# Fitting a nanobody to FliW

The nanobody covers a loop-rich surface of the flagellar assembly factor FliW from Halanaerobiaceae, where hydrophobic side chains from loops and strands lie among charged ones. Nothing here is measured: every structure and every effect on binding is a model's prediction.

Target sequence: MKLKCKNNYSLRNGSEEVITFFQGIPGFNDQKEFVFLCSKDKGPFIVMQSVEEENLAFITINPWEVLGDYRFEISDLVKERLAIKSLEDILVLAICNIRGRLMNMTVNLAAPIVINYKKRLGKQVVLENTDYQVRHPVFSVQSKLGVQKCLF

Starting nanobody: QVQLVETGGGSVQAGDSLTLSCAASERIYSIDLMGWYRQVPGKEREPVAALLWAIGITNYADSVEGRFTISRDNAKNTMYLRMSSLKPEDTAVYYCAAYIRLRGSEPYDYWGQGTQVTVSS

Computed backbone of the complex, before any changes:
């Protein structure tokens, strides 16, 4: 089954609602409570802030802002654990990584964050047998022939 | 089309401060990333400072960290570069650059025309 994501991550401006990740995030399994911060309706980035650790936050993005044909399947087990009844209840984000300069930001398309925002439940879903990259570039320059080097 | 308009360049003495501004002049859906480059004649453009627009995360070239501060005014679609403790080696043409989304389009990078900053000994 393919999910259709609503591209409206800003339904709750500056939401203080806590989203529970029962299994944490891979690599941070003891971090189970996050808030998702959007300072404006503009821009594609959302900050995923740990409630439990003040110094832990992730930059996230709607992956369709980076790759328009992004698609994956959610297992029946994951749907059950997230209490998913309708695709309209789903928010999908992907974690970004900054290595040095901001222009070199990448996004993990191989492990999307799936959120049922009405039930306040979330999970990072590691995709099996996928060609999607863990370090997919966020910023790319569209050139006349697609060969122009990014100048920013 | 989007235009980026730089202001605030000029000539100053070493140790002085100067603030550059860059305003986006069109209706835009969002600014993803915005920043400053500089170029000395005969050399490649080099990045100076950058800002993730909506969330305010910044990064600086090592040569300017601690002396330059990038900031934004969301209501005006305007970015600033406050340059303090200026040195003669900061003399360059400063370019504003931005990665901007228009409604219904993929994001593109846009560049200003540049503004001269000259720092005398």
């Amino acid at each position: 089954m393919k999910l259709k994501c609503k591209n409206n991550y800003s339904l709750r401006n500056g939401s203080e609602e806590v989203i529970t990740f029962f299994q944490g995030i891979p690599g941070f399994n003891d971090q189970k409570e996050f808030v998702f911060l959007c300072s404006k309706d503009k821009g594609p980035f959302i900050v995923m802030q740990s409630v439990e650790e003040e110094n832990l936050a992730f930059i996230t993005i709607n992956p369709w802002e980076v790759l328009g044909d992004y698609r994956f399947e959610i297992s029946d087990l994951v749907k059950e654990r997230l209490a998913i009844k309708s695709l309209e209840d789903i928010l999908v984000l992907a974690i970004c990584n900054i290595r040095g300069r901001l222009m070199n930001m990448t996004v993990n398309l191989a492990a999307p964050i799936v959120i049922n925002y009405k039930k306040r439940l979330g999970k990072q879903v590691v995709l099996e047998n996928t060609d999607y990259q863990v370090r997919h570039p966020v910023f790319s320059v569209q050139s006349k022939l697609g060969v122009q080097k990014c100048l920013f | 089309q989007v235009q980026l308009v730089e202001t605030g360049g000029g000539s100053v003495q070493a140790g002085d401060s100067l603030t550059l501004s860059c305003a986006a002049s069109e209706r835009i859906y969002s600014i993803d990333l915005m920043g400053w480059y500089r170029q000395v004649p005969g050399k490649e453009r080099e990045p100076v400072a950058a800002l993730l627009w909506a969330i305010g995360i910044t990064n600086y070239a090592d040569s300017v960290e601690g002396r330059f501060t990038i900031s934004r005014d969301n209501a005006k679609n305007t970015m600033y570069l406050r340059m303090s403790s200026l040195k003669p080696e900061d003399t360059a043409v400063y370019y504003c650059a931005a990665y901007i989304r228009l409604r219904g389009s993929e994001p593109y990078d846009y560049w200003g025309q540049g503004t001269q900053v000259t720092v005398s000994s």

Numbering runs sequentially along each chain, without an antibody scheme. Every edit is in the binder, whose three binding loops are CDR1, CDR2 and CDR3. Each candidate is built on and compared with the working design, the best so far, and only improvements carry forward.

## Candidate 1

Q: How would you rate Leu33 to Ile with Glu106 to Asp for predicted binding?

A: Harmful, most likely. Leu33 in CDR1 rests against target Leu102, Met103, Phe139 and Phe152, while Glu106 in CDR3 has no stable partner. The edited binder cannot be placed reliably, so its contacts offer no explanation.

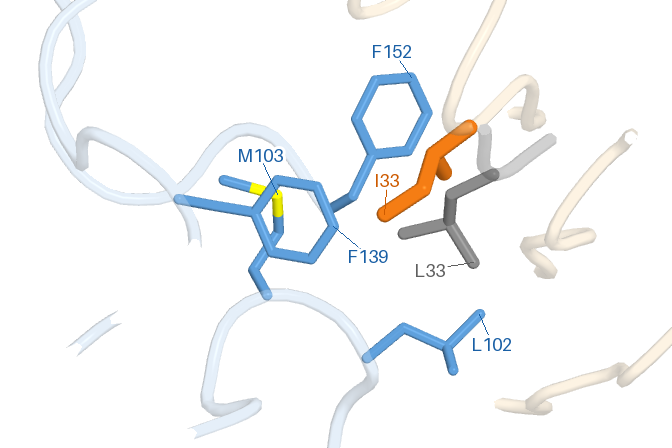
Leu33 to Ile near target Leu102, Met103, Phe139 and Phe152, with the old side chain gray, the new orange and target residues blue. Each close-up shows one of several predicted models, with close polar atoms joined by dashes; the text goes by what most predictions agree on, which may be fewer bonds.

## Candidate 2

Q: Is Asn59 to Gly with Tyr108 to Val likely to harm binding?

A: Yes, a large loss is predicted. Asn59 in CDR2 hydrogen-bonds to the backbone of target Gly100 and Leu102, and Tyr108 in CDR3 touches target Gln142. No dependable pose emerges, but glycine has no side chain to supply such bonds.

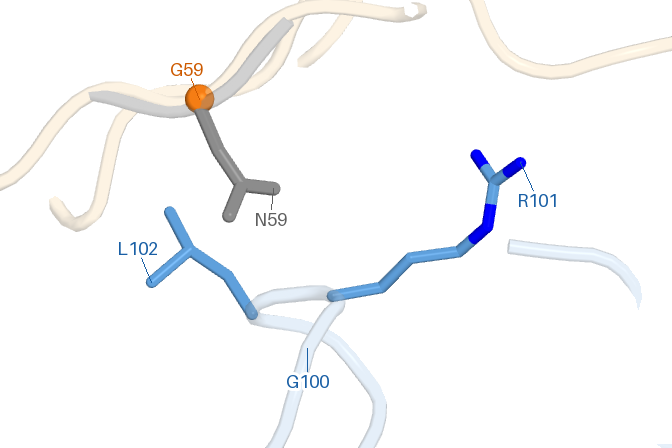
Asn59 to Gly, overlaid on the earlier pose, beside target Gly100, Arg101 and Leu102.

## Candidate 3

Q: If you tried Ala54 to Ser with Asp109 to Tyr, what would you anticipate?

A: A predicted improvement, and both edits join the working design. Position 54 in CDR2 keeps its backbone hydrogen bond to target Ser39. Position 109 in CDR3 moves from target Val141 to Met103, a plausible partner for an aromatic ring. The binder also shifts, losing framework hydrogen bonds to the target's tail, so the cause is uncertain.

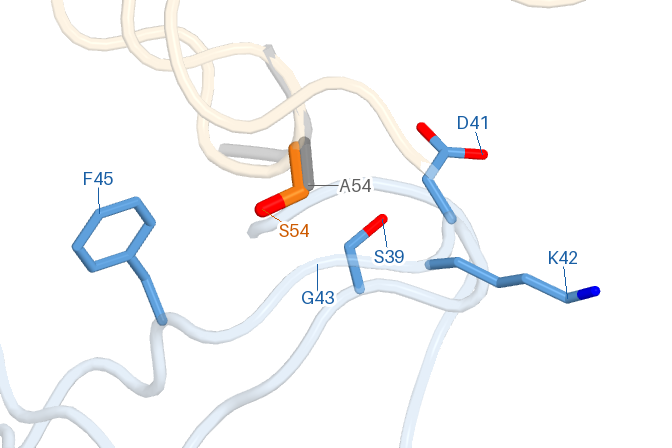
Ala54 to Ser near target Ser39 and Asp41, with the old binder overlaid on the new pose.

## Candidate 4

Q: Does Tyr99 to Phe with Tyr109 to Arg make the nanobody bind better?

A: No, it is predicted to bind worse. Tyr99 in CDR3 touches target Phe139 and hydrogen-bonds to the Ser140 backbone. Phenylalanine, lacking the hydroxyl, instead meets target Met103 in a shifted pose, while Arg109 finds no lasting contact.

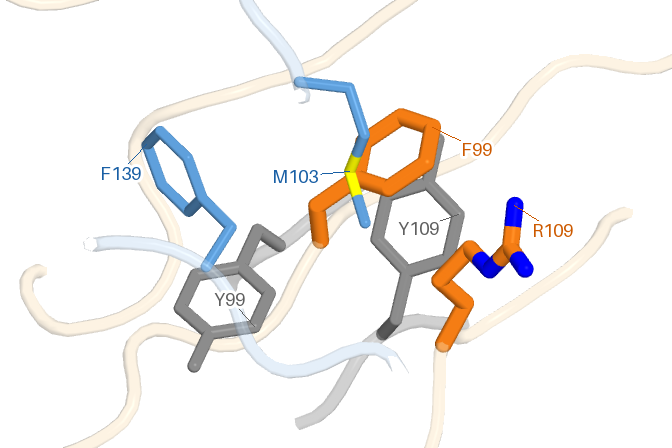
Tyr99 to Phe and Tyr109 to Arg near target Met103 and Phe139, with the old binder overlaid on the new pose.

## Candidate 5

Q: How would you rate Arg101 to Leu with Tyr109 to Trp for predicted binding?

A: Most likely harmful. Binder position 101 in CDR3 trades its salt bridge with target Glu65 for contact with Val138 and Phe139. Position 109 leaves target Met103 and bonds to the Ser140 backbone. Binder Arg103 takes over the salt bridge as the pose moves, so lost charge pairing is an incomplete explanation.

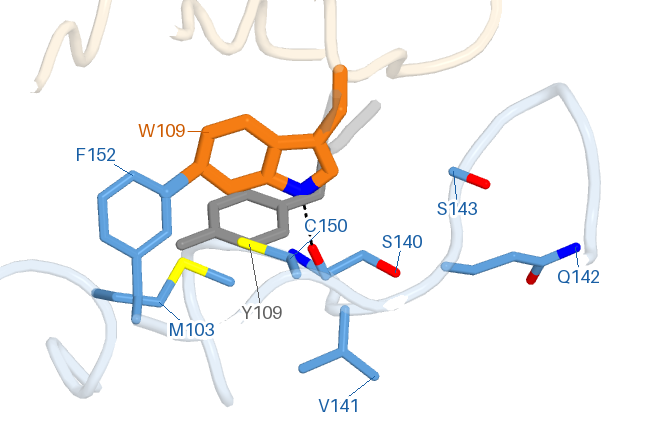
Tyr109 to Trp near target Met103 and Ser140.

## Candidate 6

Q: Is Asp32 to Trp with Pro107 to Ala likely to harm binding?

A: No, a large gain is predicted, and both edits are kept. Asp32 in CDR1 touches only target Pro44, whereas tryptophan also reaches Ile61, Glu65, Val138 and Phe139. Position 107 in CDR3 has no stable contact either way. Covering this mostly hydrophobic patch probably helps, though the edits are not tested separately.

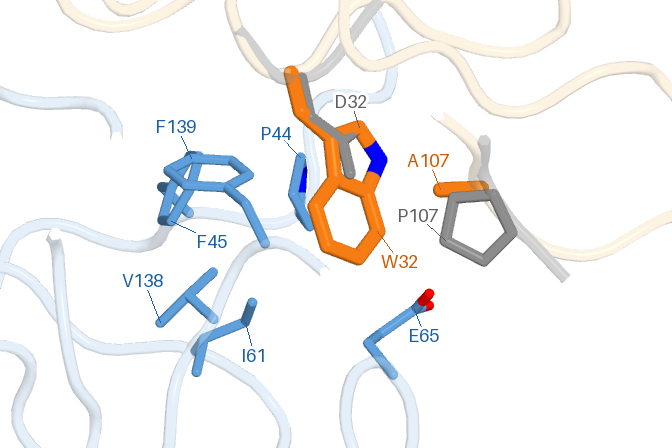
Asp32 to Trp and Pro107 to Ala, with target Pro44, Ile61, Glu65, Val138 and Phe139.

## Candidate 7

Q: What would you anticipate from Tyr29 to Phe with Ile55 to Leu?

A: Essentially no predicted change, so neither is kept. Position 29 in CDR1 nearly loses touch with target Lys42. In CDR2, Leu55 retains isoleucine's contacts with target Phe45, Val47 and Ile59 but drops Tyr9. Binder Arg72 gains a salt bridge to target Asp41, perhaps compensating.

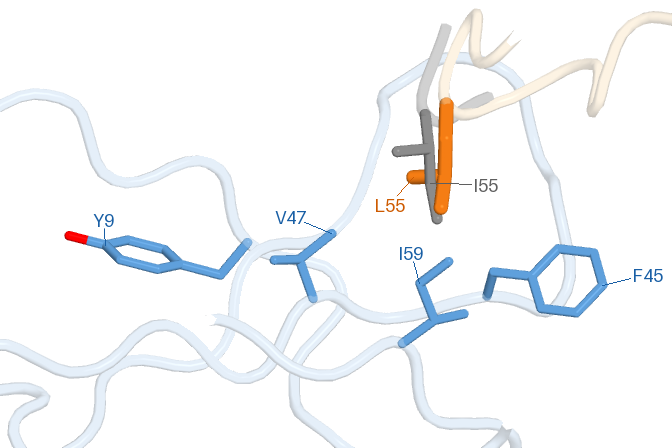
Ile55 to Leu among target Tyr9, Phe45, Val47 and Ile59.

## Candidate 8

Q: Does Trp53 to Pro with Ser54 to Gly improve binding?

A: No, predicted binding is far worse. Both original CDR2 residues only graze the target, as does the proline, and Gly54 gains a backbone hydrogen bond to target Asp41. However, CDR1 loses contacts with target Lys42. Rigid proline beside flexible glycine may unsettle the loops.

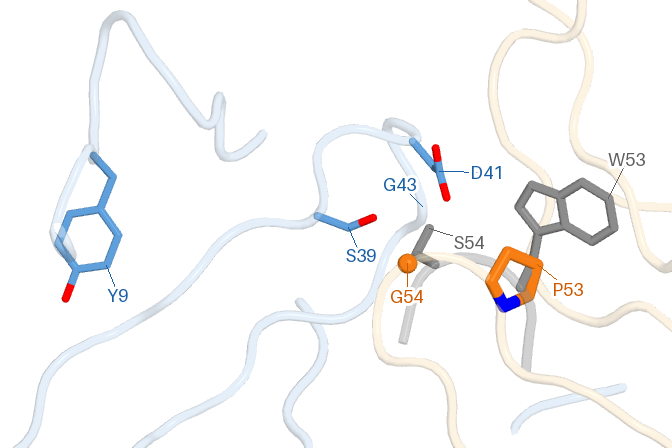
Trp53 to Pro and Ser54 to Gly near target Tyr9, Ser39 and Asp41.

## Candidate 9

Q: How would you rate Leu52 to Tyr with Tyr99 to Asp for predicted binding?

A: Very harmful, most likely. Leu52 in CDR2 nestles against target Phe45 and Met105, where tyrosine may be too bulky. Aspartate is probably too short to reproduce Tyr99's contacts with target Phe139 and Ser140. Without a trustworthy new pose, both ideas are tentative.

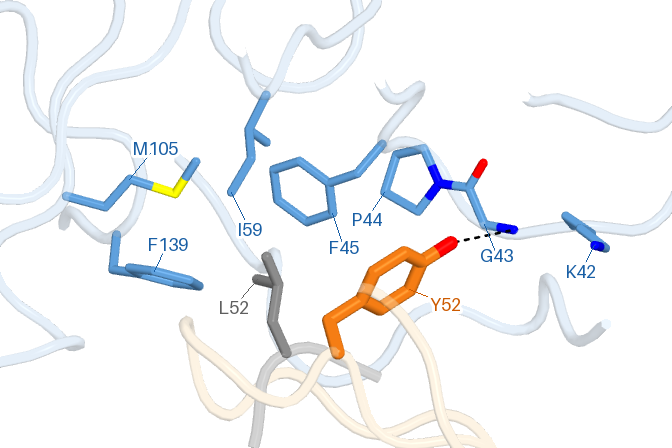
Leu52 to Tyr near target Phe45, Met105 and Phe139.

## Candidate 10

Q: Is Leu33 to Ser with Leu102 to Asn likely to harm binding?

A: Yes, a decline is expected. Leu33 touches target Leu102, Met103 and Phe139, but the small, polar serine keeps only Phe139 as the pose shifts. The binder's own position 102, in CDR3, has no regular partner before or after. Lost hydrophobic packing is a plausible cause.

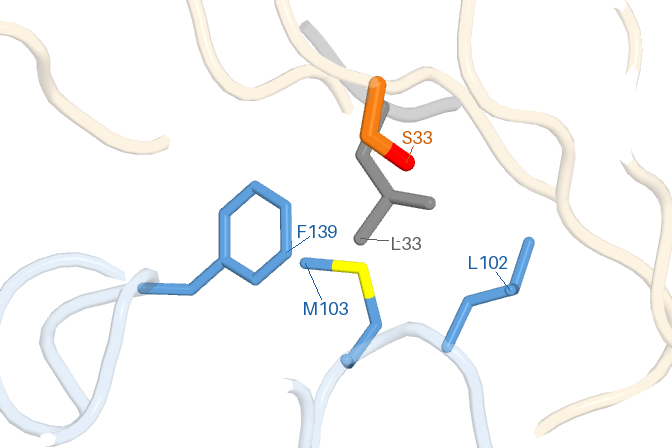
Leu33 to Ser beside target Leu102, Met103 and Phe139.

## Candidate 11

Q: If you tried Tyr99 to Thr with Tyr110 to Arg, what would you anticipate?

A: A steep predicted decline. Thr99 still touches target Phe139 but loses the Ser140 hydrogen bond. Position 110 in CDR3 makes no lasting contact in either form. The binder also shifts, and its Arg101 loses the salt bridge to target Glu65.

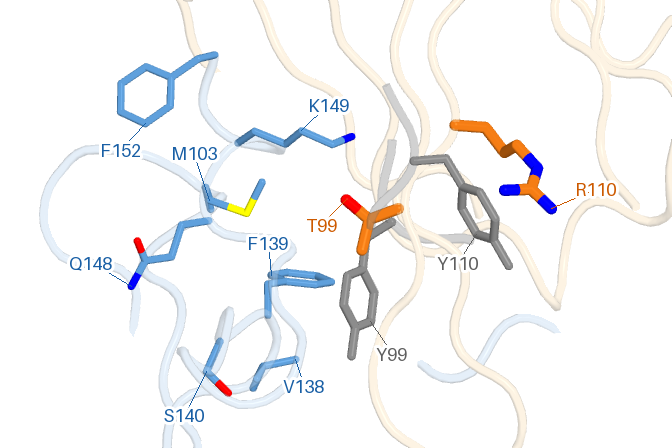
Tyr99 to Thr and Tyr110 to Arg, with target Met103, Phe139 and Ser140.

## Candidate 12

Q: Does Leu33 to Asp with Tyr108 to Phe strengthen binding?

A: No, modelled binding is much weaker. Asp33 keeps target Phe139 but loses Leu102 and Met103, and a charge beside these hydrophobic residues is probably costly. Phe108 gains a contact with target Lys144, apparently too little to compensate.

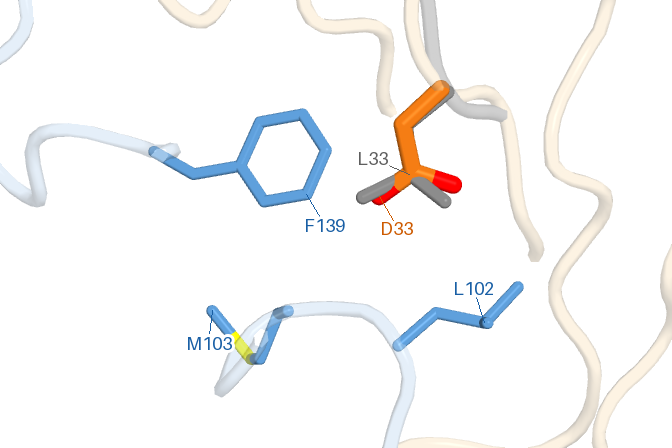
Leu33 to Asp beside target Leu102, Met103 and Phe139.

## Candidate 13

Q: How would you rate Ile55 to Leu with Ile100 to Ala for predicted binding?

A: Beneficial, most likely, and both enter the working design. Leu55 keeps target Tyr9, Phe45 and Ile59 but drops Val47, while binder Ser54 gains a backbone hydrogen bond to target Asn8. Position 100 in CDR3 has no stable contact before or after. Leu55 also appears in neutral candidate 7, so the source of the gain is unclear.

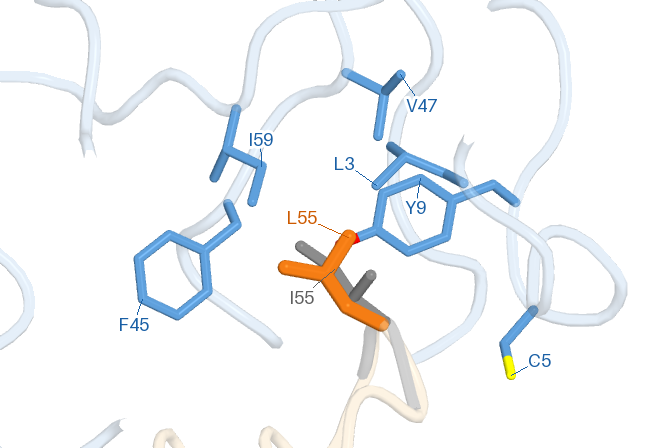
Ile55 to Leu near target Tyr9, Phe45, Val47 and Ile59.

## Candidate 14

Q: Is Leu52 to Pro with Tyr109 to Trp likely to harm binding?

A: Yes, severe harm is predicted. Position 52 exchanges target Phe45, Met105 and Phe139 for Leu102, and binder Ser54 loses its hydrogen bonds, suggesting that proline distorts CDR2. Position 109 leaves target Phe139 for Ser140, Val141 and Gln142.

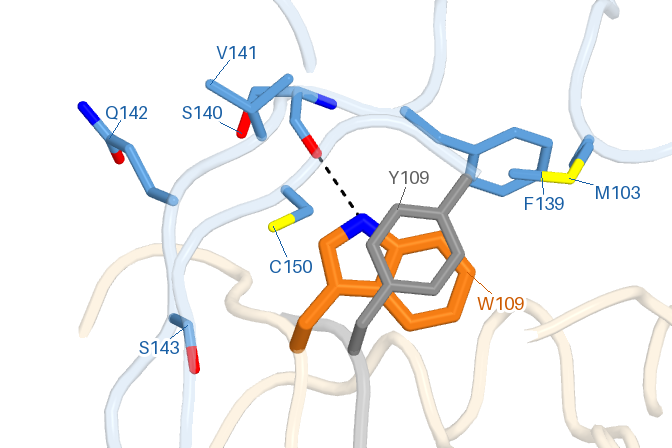
Tyr109 to Trp near target Phe139, Ser140, Val141 and Gln142.

## Candidate 15

Q: What would you anticipate from Leu51 to Ala with Leu52 to Lys?

A: A large predicted decline. Leu51 in CDR2 only brushes target Leu102, but Leu52 sits against target Phe45, Met105 and Phe139. Lysine's charge probably suits that patch poorly, although no reliable pose shows this.

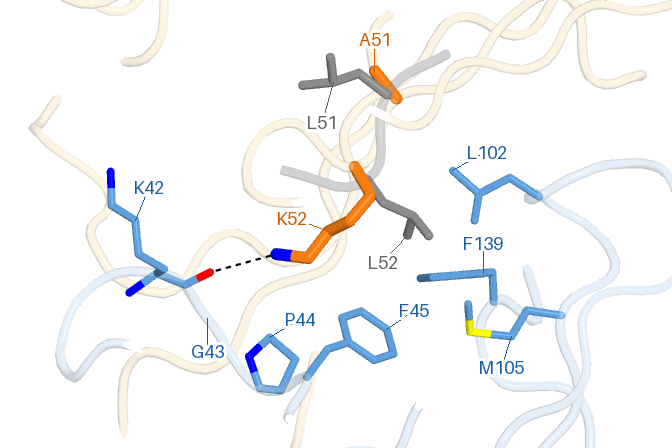
Leu51 to Ala and Leu52 to Lys near target Phe45, Leu102, Met105 and Phe139.

## Candidate 16

Q: Does Ser54 to Thr with Tyr108 to Lys improve binding?

A: No, predicted binding stays about the same, and the working design stands. In a shifted pose, position 54 swaps hydrogen bonds with target Asn8 and Asp41 for one with Tyr9, perhaps a fair exchange. Position 108 lets go of target Lys144 and Val147.

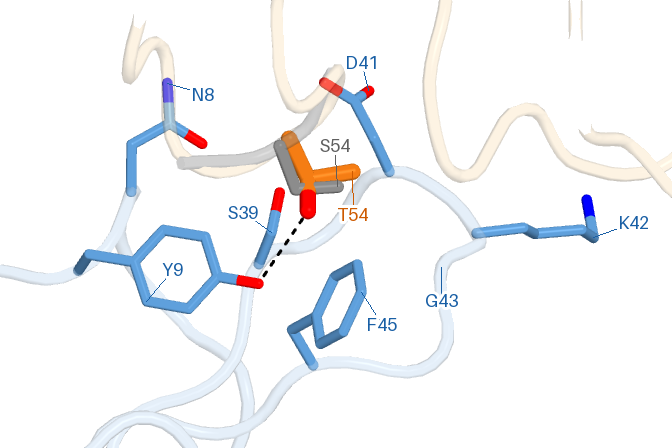
Ser54 to Thr among target Asn8, Tyr9, Ser39 and Asp41.

## Candidate 17

Q: How would you rate Tyr99 to Gly with Tyr109 to Arg for predicted binding?

A: Very harmful, most likely. Both tyrosines lean on target Phe139, and Tyr99 also bonds to the target's Ser140 backbone. Neither replacement holds a contact and the pose moves, suggesting that CDR3 loses an anchor.

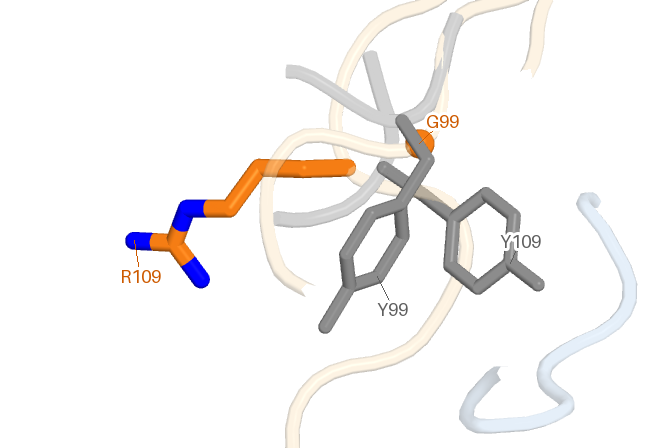
Tyr99 to Gly and Tyr109 to Arg, with the old binder overlaid on the new pose and no target residue close enough to draw.

## What FliW wants from a binder

The best design is candidate 13, predicted to bind far better than the start, with a confidently modelled interface. It carries Asp32 to Trp, Ala54 to Ser, Ile55 to Leu, Ile100 to Ala, Pro107 to Ala and Asp109 to Tyr.

Final sequence: QVQLVETGGGSVQAGDSLTLSCAASERIYSIWLMGWYRQVPGKEREPVAALLWSLGITNYADSVEGRFTISRDNAKNTMYLRMSSLKPEDTAVYYCAAYARLRGSEAYYYWGQGTQVTVSS

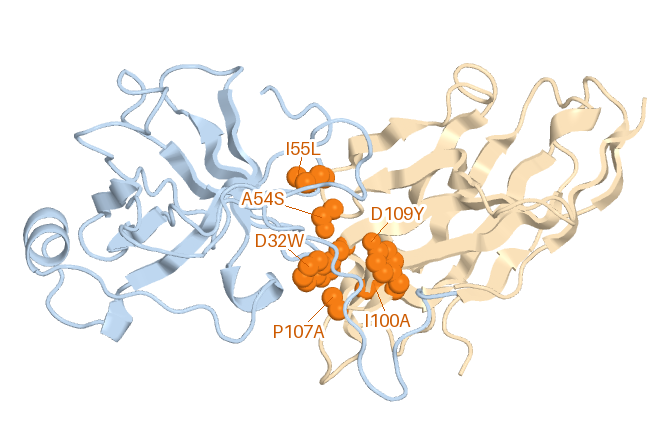
The final complex, with the target pale blue, the binder pale orange and side chains that differ from the start as orange spheres.

Because the edits come in pairs, single-position preferences are inferences. The predictions favor hydrophobic coverage around target Phe139: a large aromatic at binder position 32, leucines at 33 and 52, and tyrosines at 99 and 109. At binder position 55, leucine or isoleucine fits against target Phe45 and Ile59.

They also favor keeping the binder's polar links: Asn59 and Tyr99 to the target backbone, and Arg101 to target Glu65. Serine or threonine suits binder position 54.

The predictions disfavor charge at binder positions 33 and 52, isoleucine or serine at 33, tyrosine at 52, proline at 52 or 53, glycine at 54 or 59, arginine or tryptophan at 109, and every tested replacement of Tyr99.